# A minibinder for a bacterial formyl transferase domain

The target was a bacterial formyl transferase N-terminal domain-containing protein.

Target sequence: MNSYDFVFLLSCQEIIKKEHLRLNRHNLVVHASALPQGKGWSPLTWQILEGKSRIPVTLFEAAEHVDAGRIYLQEELSFDGTELIDELRAAVGEATCSLCLAFMRDYPHILQKARAQEGAESFYPRRRPEDSRLDLDQTLRAQINLLRVVDNERYPAFFDWKGKRYRLLIQKDESSPE

Starting minibinder: RRSFEEFRRRVRRTLRRLRRRRRRRRRGRDDRAEIRVFEVGGYFIIIVQSVNSEELVEELRAVLKIWREFI

Computed backbone of the complex, before any changes:
Amino acid sequence: MNSYDFVFLLSCQEIIKKEHLRLNRHNLVVHASALPQGKGWSPLTWQILEGKSRIPVTLFEAAEHVDAGRIYLQEELSFDGTELIDELRAAVGEATCSLCLAFMRDYPHILQKARAQEGAESFYPRRRPEDSRLDLDQTLRAQINLLRVVDNERYPAFFDWKGKRYRLLIQKDESSPE
Amino acid sequence: RRSFEEFRRRVRRTLRRLRRRRRRRRRGRDDRAEIRVFEVGGYFIIIVQSVNSEELVEELRAVLKIWREFI
């Protein structure tokens, strides 16, 4: 009988169901936080909104409870505060690839290195498109981290003015010299 | 959605190329080593079967490189 030793569950937008976990001996997930802190939704976005510049990316065992399994690997990303969502996602994507490859290269020895999550947990709620609303009475500086995490196509920054809704599309000016 | 079908197509093409090159060098072994991708519940699943080898690492790297283009 064929059995899978491990599977990488990437780009998850939903809670992983128990029947999918039963397919394999090990189900591996990557989450951009220092678990057990930052469980839940959109950990990268929430941490940028909180003003963090160093963001851990954790590869861990999926478990029945959300974001609760044993940790195998962790890498820390450093951001300088200028990154927009595409750059943030690319960095986490690169870290995800690095972690998955590292797990595979050290399998099965890596299984002996698993560690329990320790410390206080915290949970990030799901974000909605309305969370990208700009406040016209606040400066761009006060809202820069919101502008950094909006997605110009899927959940753009927006505001209302005189009964009309405007979308604000942000991008870097790559033509600017230093 | 359409993005996943394109992802799957590229993964299949790349793996087929890598596996064809390897078949020219070896004789009838290692039928348990494979990588598969599919979509369930809005996420990509990459399944890697048992034997840790340089061939599987090469395949996983290729799949992850493609995956990065779709995130």

Every structure and every change in binding you will meet here was computed, and none was measured.

## The binder's second strand

We began with Ile46Met, and judged against the starting design, the variant's predicted hold on the target was neither firmer nor looser. The binder's Ile46 had made a backbone hydrogen bond with the target's Phe8, as paired strands do. Methionine lacked that bond and lay against the target's Tyr4 and Val7, while the binder's Trp67 lost its hydrogen bond to the target's Ser11. Perhaps the new packing offset the losses. The starting design remained the running best.

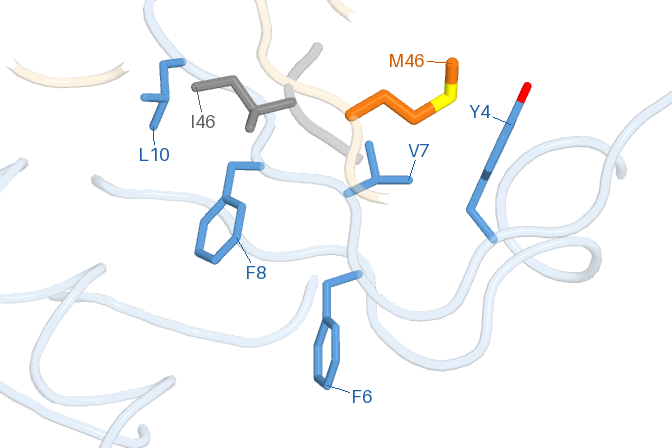
Ile46Met near the target's Tyr4, Val7 and Phe8, with the old side chain in gray, the new one in orange and target residues in blue. Only one of the repeated predictions is pictured each time, with dashes for its possible hydrogen bonds; the description keeps to bonds found in a majority of the models.

Then we looked at Val48Asn, and the predicted call was that it did nothing to binding. Valine had paired its backbone with the target's Phe6 and nestled against Phe6, Phe8 and Met104. The polar asparagine met Tyr4 instead. Binder residues 47 and 49 gained backbone hydrogen bonds with the target's Asp5, so the strand seems to have compensated by settling differently. We kept valine.

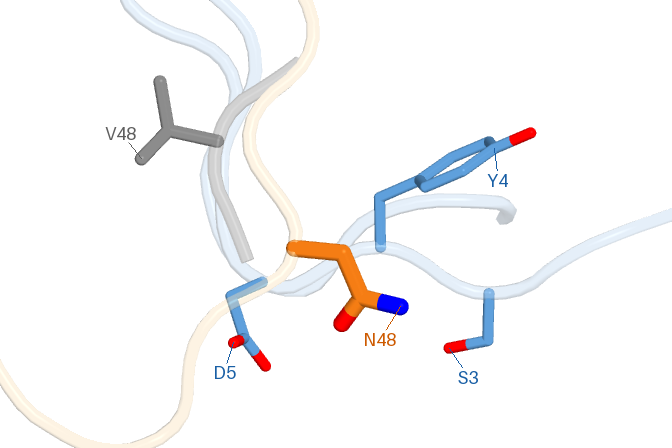
Val48Asn beside the target's Ser3, Tyr4 and Asp5, with the old binder laid onto the new pose.

## The second helix and the neighboring strand

For the Leu64Ala variant, predicted affinity went down sharply. Leu64, in the binder's second helix, had rested on the target's Cys97 and Leu101. With alanine, the complex could not be placed with any confidence. A lone methyl group presumably could not fill the hydrophobic space that leucine had occupied, and leucine stayed.

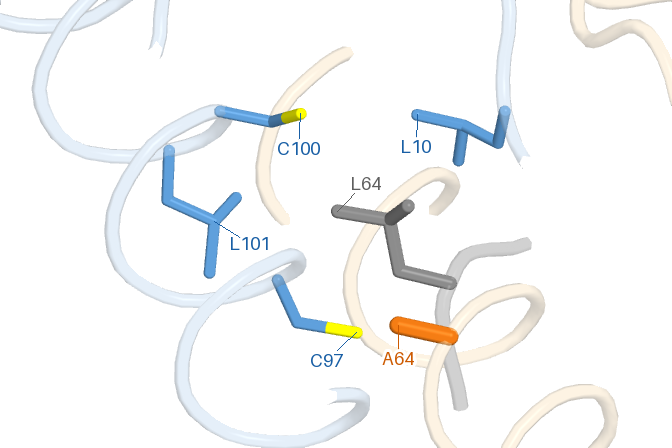
Leu64Ala among the target's Leu10, Cys97, Cys100 and Leu101.

Relative to the running best, Ile47Lys was predicted to make an equivalent binder. At this strand position, both residues lay against the target's Tyr4 and Val7, although the binder's Arg68 lost touch with the target's Gly93. Lysine has a long hydrocarbon stem, which may have stood in for isoleucine. The substitution was not retained.

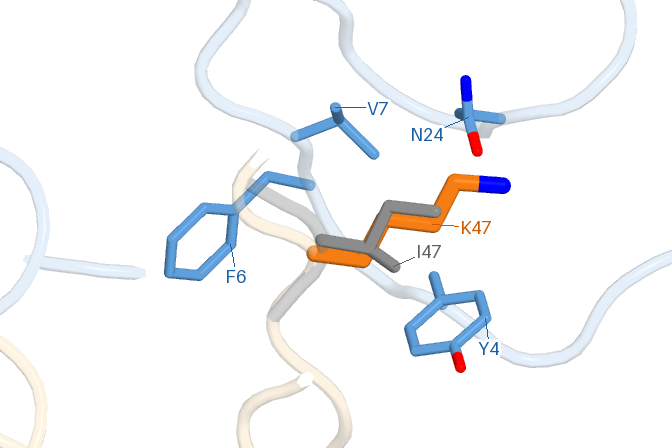
Ile47Lys with the target's Tyr4, Phe6, Val7 and Asn24.

In terms of predicted binding, Glu54Ser was neither a gain nor a loss. Neither glutamate nor serine at this helix position touched the target consistently, which probably explains why removing a charge mattered so little. Farther away, the binder's Tyr43 picked up the target's Gln13. Glutamate stayed.

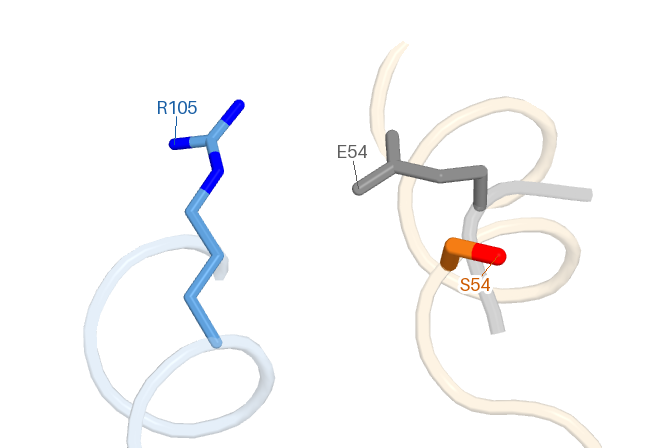
Glu54Ser shown with the target's Arg105.

With Arg68Phe, the modelled grip was about as firm as that of the running best. Near the end of the binder's helix, arginine had hydrogen-bonded to the backbone of the target's Ala90 and stretched across Gly93, Glu94 and Cys97. Phenylalanine gave up the bond and Cys97, but covered Ala90, Gly93 and Glu94. Apparently a flat ring served about as well as a long charged chain. We kept arginine.

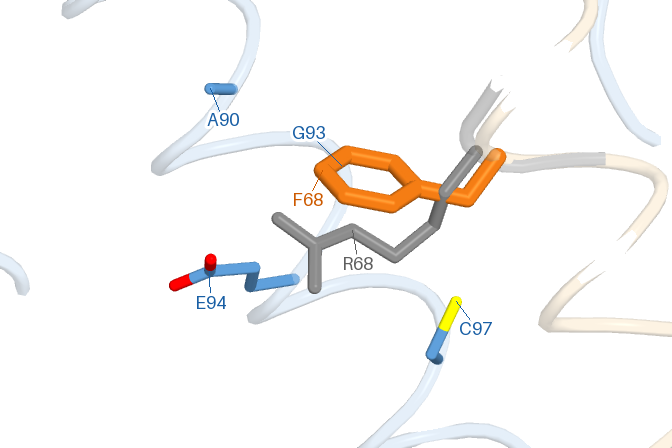
Arg68Phe against the target's Ala90, Gly93, Glu94 and Cys97.

Next came Leu64Lys, which was predicted to reduce binding greatly. Where leucine had met the target's Cys97 and Leu101, lysine left us with no reliable model of the complex. Take this together with alanine: one replacement was too small, and the other had length but brought a charge. The likely lesson is that this site needed a side chain both substantial and nonpolar. Leucine stayed again.

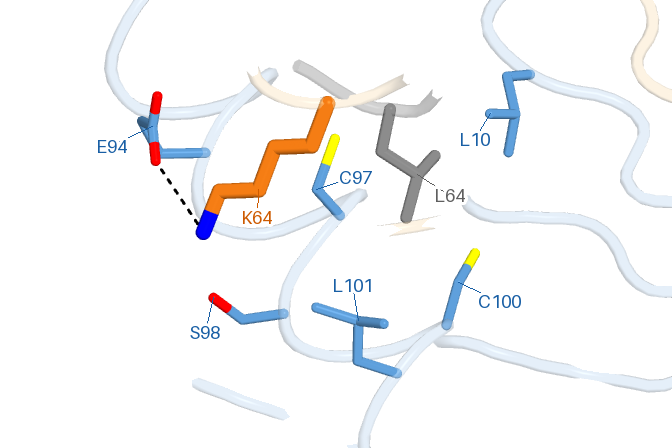
Leu64Lys near the target's Leu10, Glu94, Cys97 and Leu101.

Predicted affinity for the Leu56Met variant stayed about the same. Leucine, early in the binder's helix, had leaned on the target's Met104, whereas methionine only grazed it. The binder's Tyr43 again gained the target's Gln13. The contact from position 56 therefore looked like a minor one, and we went on with the starting design.

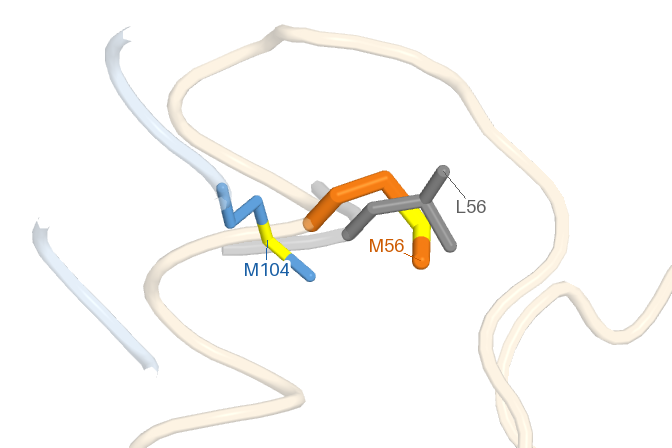
Leu56Met beside the target's Met104.

## The loop between strand and helix

Asn52Val made the design a better predicted binder than the running best. In this binder loop, asparagine had hydrogen-bonded to the backbone of the target's Met104 and Tyr107. Valine instead packed against both residues and against Phe6. Elsewhere, the binder's Ile46 gained packing on the target's Phe8 and its Tyr43 reached Gln13, while its Val57 let go of Met104.

Why might giving up hydrogen bonds help? A polar group must shed water to form them, so the net reward can be small, whereas covering aromatic and methionine side chains with valine is often favorable. That is a plausible reading here. This variant became the running best.

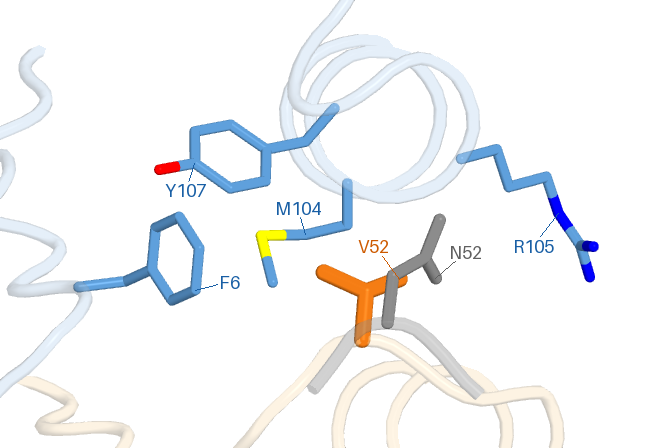
Asn52Val among the target's Phe6, Met104, Arg105 and Tyr107.

## Along the strand, from Tyr43 to Gln49

For predicted binding, Gln49Lys was neither a step forward nor a step back from the new running best. The binder's glutamine had touched the target's Tyr4 and hydrogen-bonded to both the backbone and the side chain of Asp5. Lysine kept only Tyr4 and formed no salt bridge with the aspartate. Those hydrogen bonds seem to have contributed little overall. We kept glutamine.

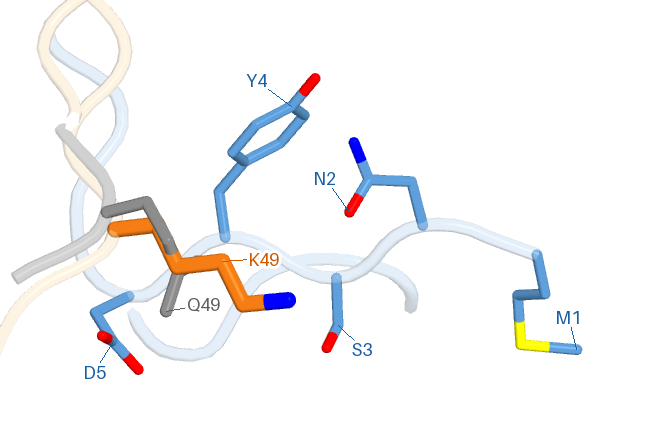
Gln49Lys near the target's Ser3, Tyr4 and Asp5.

Judged against the running best, the Ile46Trp variant's computed hold was looser. Isoleucine had both paired with and packed against the target's Phe8, while tryptophan lay on Tyr4 and Val7. The rest of the strand rearranged too. The binder's Gly41 and Tyr43 gained backbone bonds to the target's Gln13 and Leu10, respectively, but Tyr43 left Cys12 and Gln13, and Phe44 took over from Ile45 against the target's Leu9.

Remember that methionine had made the same move to Tyr4 and Val7 at no clear cost, albeit in the starting design. So the bulky ring and the wider rearrangement are likelier culprits than the lost Phe8 bond alone. Isoleucine stayed.

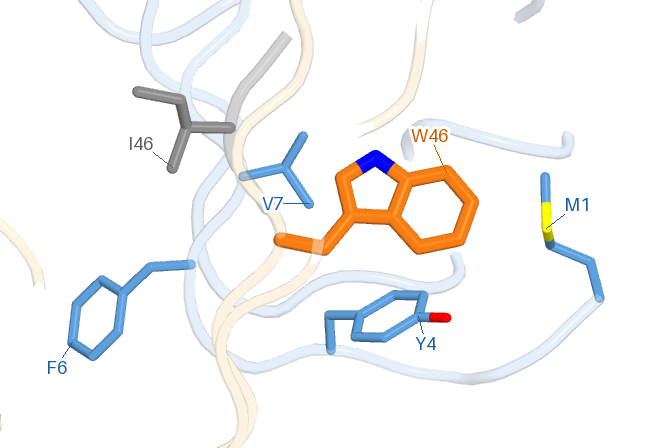
Ile46Trp near the target's Tyr4, Phe6 and Val7, with the old binder laid onto the new pose.

We then looked at Tyr43Asp, and the prediction was no real effect on binding. The binder's tyrosine had lain along the target's Ser11, Cys12 and Gln13. Aspartate kept those neighbors and added hydrogen bonds to the backbone of Gln13 and Glu14, while the binder's Arg68 formed a salt bridge with the target's Glu94. These additions may merely have balanced the loss of the ring, and tyrosine stayed.

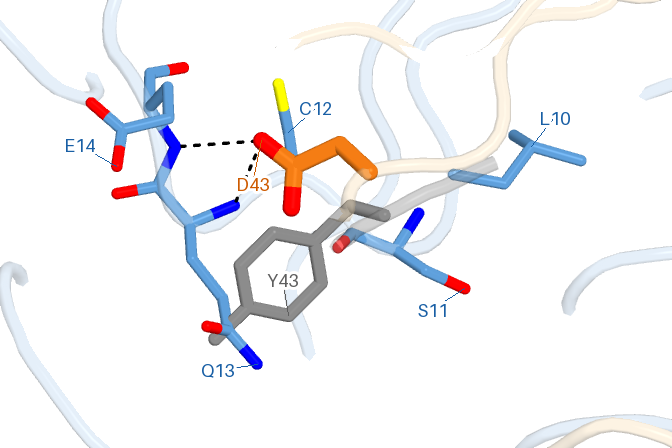
Tyr43Asp along the target's Ser11, Cys12, Gln13 and Glu14.

Predicted affinity for the Ile47Leu variant went up. Leucine met the same target residues as isoleucine, Tyr4 and Val7, and along the strand the binder's Tyr43 exchanged the target's Gln13 for Ile15. Lysine had also reached Tyr4 and Val7 without benefit, so those contacts alone do not explain the gain. Leucine's branching may simply have fitted better. This variant, carrying Val52 and Leu47, became the running best.

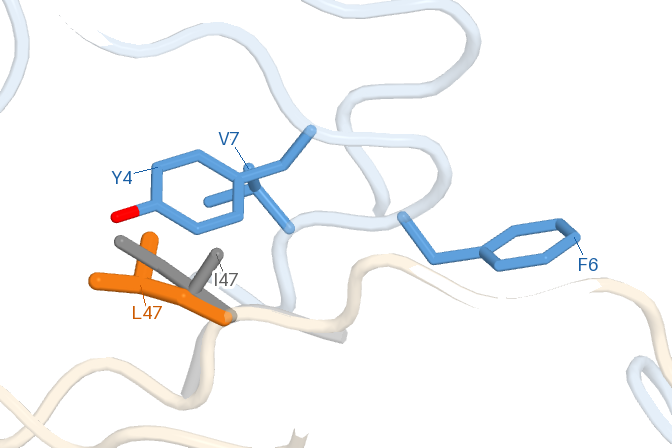
Ile47Leu against the target's Tyr4, Phe6 and Val7.

Relative to that design, Tyr43Trp was expected to make a poorer binder. Tyrosine now sat on the target's Ser11 and Ile15. Tryptophan left both for Cys12, Gln13 and Glu14, and the binder's Phe44 gained a backbone bond with the target's Leu10. The larger ring may have fitted badly and forfeited the hydrophobic Ile15 contact. Aspartate had been tolerated, but that was before this contact appeared. We kept tyrosine.

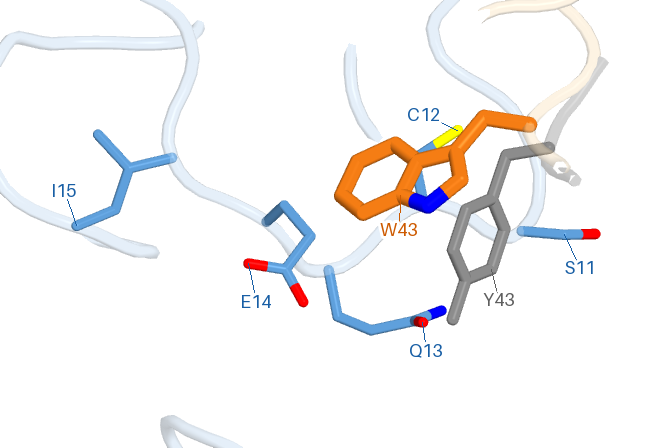
Tyr43Trp beside the target's Ser11, Cys12, Gln13, Glu14 and Ile15.

In terms of modelled binding, Val48Ile was neither a gain nor a loss. Both binder residues paired their backbone with the target's Asp5 and Phe6 and packed against Phe6 and Phe8. The extra carbon apparently found nothing useful to do, and valine stayed.

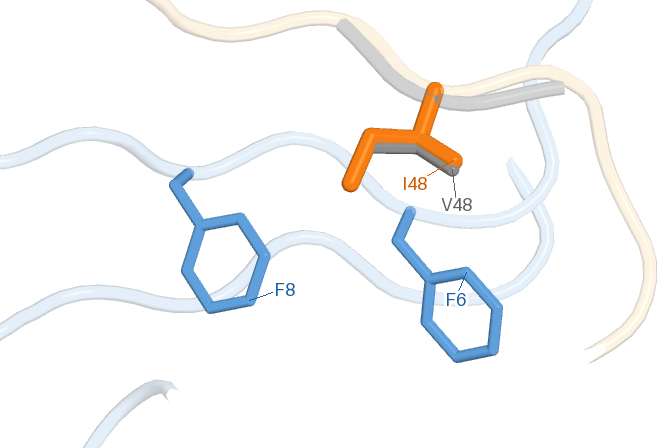
Val48Ile against the target's Phe6 and Phe8.

## The interface as a whole

The best design overall carried Asn52Val and Ile47Leu. It was predicted to bind far better than the starting design, and its interface was modelled with confidence.

Final sequence: RRSFEEFRRRVRRTLRRLRRRRRRRRRGRDDRAEIRVFEVGGYFIILVQSVVSEELVEELRAVLKIWREFI

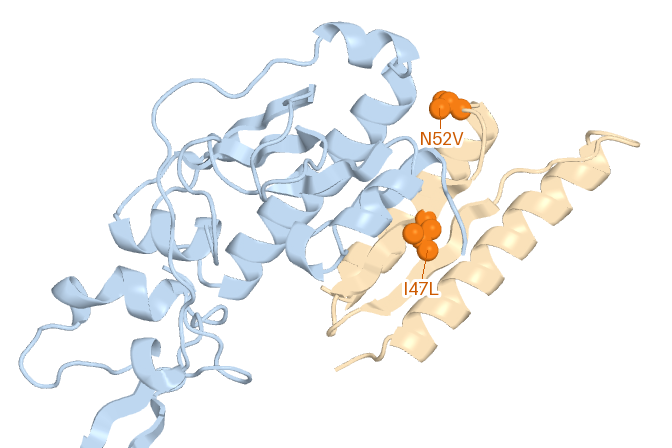
The final complex, with the target in pale blue, the binder in pale orange and the side chains that differ from the start as orange spheres.

So what does this target want? The predictions favored a binder strand whose backbone, at positions 46 and 48, paired with the target's Asp5, Phe6 and Phe8, and a helix that covered the target's helix from Gly93 to Arg105. The clearest requirement was a sizeable nonpolar side chain at binder position 64, with leucine meeting the target's Cys97 and Leu101. The binder's Leu60 and Trp67 packed on either side of it, though neither was varied.

The predictions also favored a compact hydrophobic residue at binder position 52, against the target's Phe6, Met104 and Tyr107, and leucine at position 47, against Tyr4 and Val7. Binder positions 48, 49, 54, 56 and 68 tolerated the substitutions tried, and extra hydrogen bonds did not reliably help. What the predictions argued against was tryptophan at strand positions 43 and 46 and, above all, a tiny or charged side chain at position 64.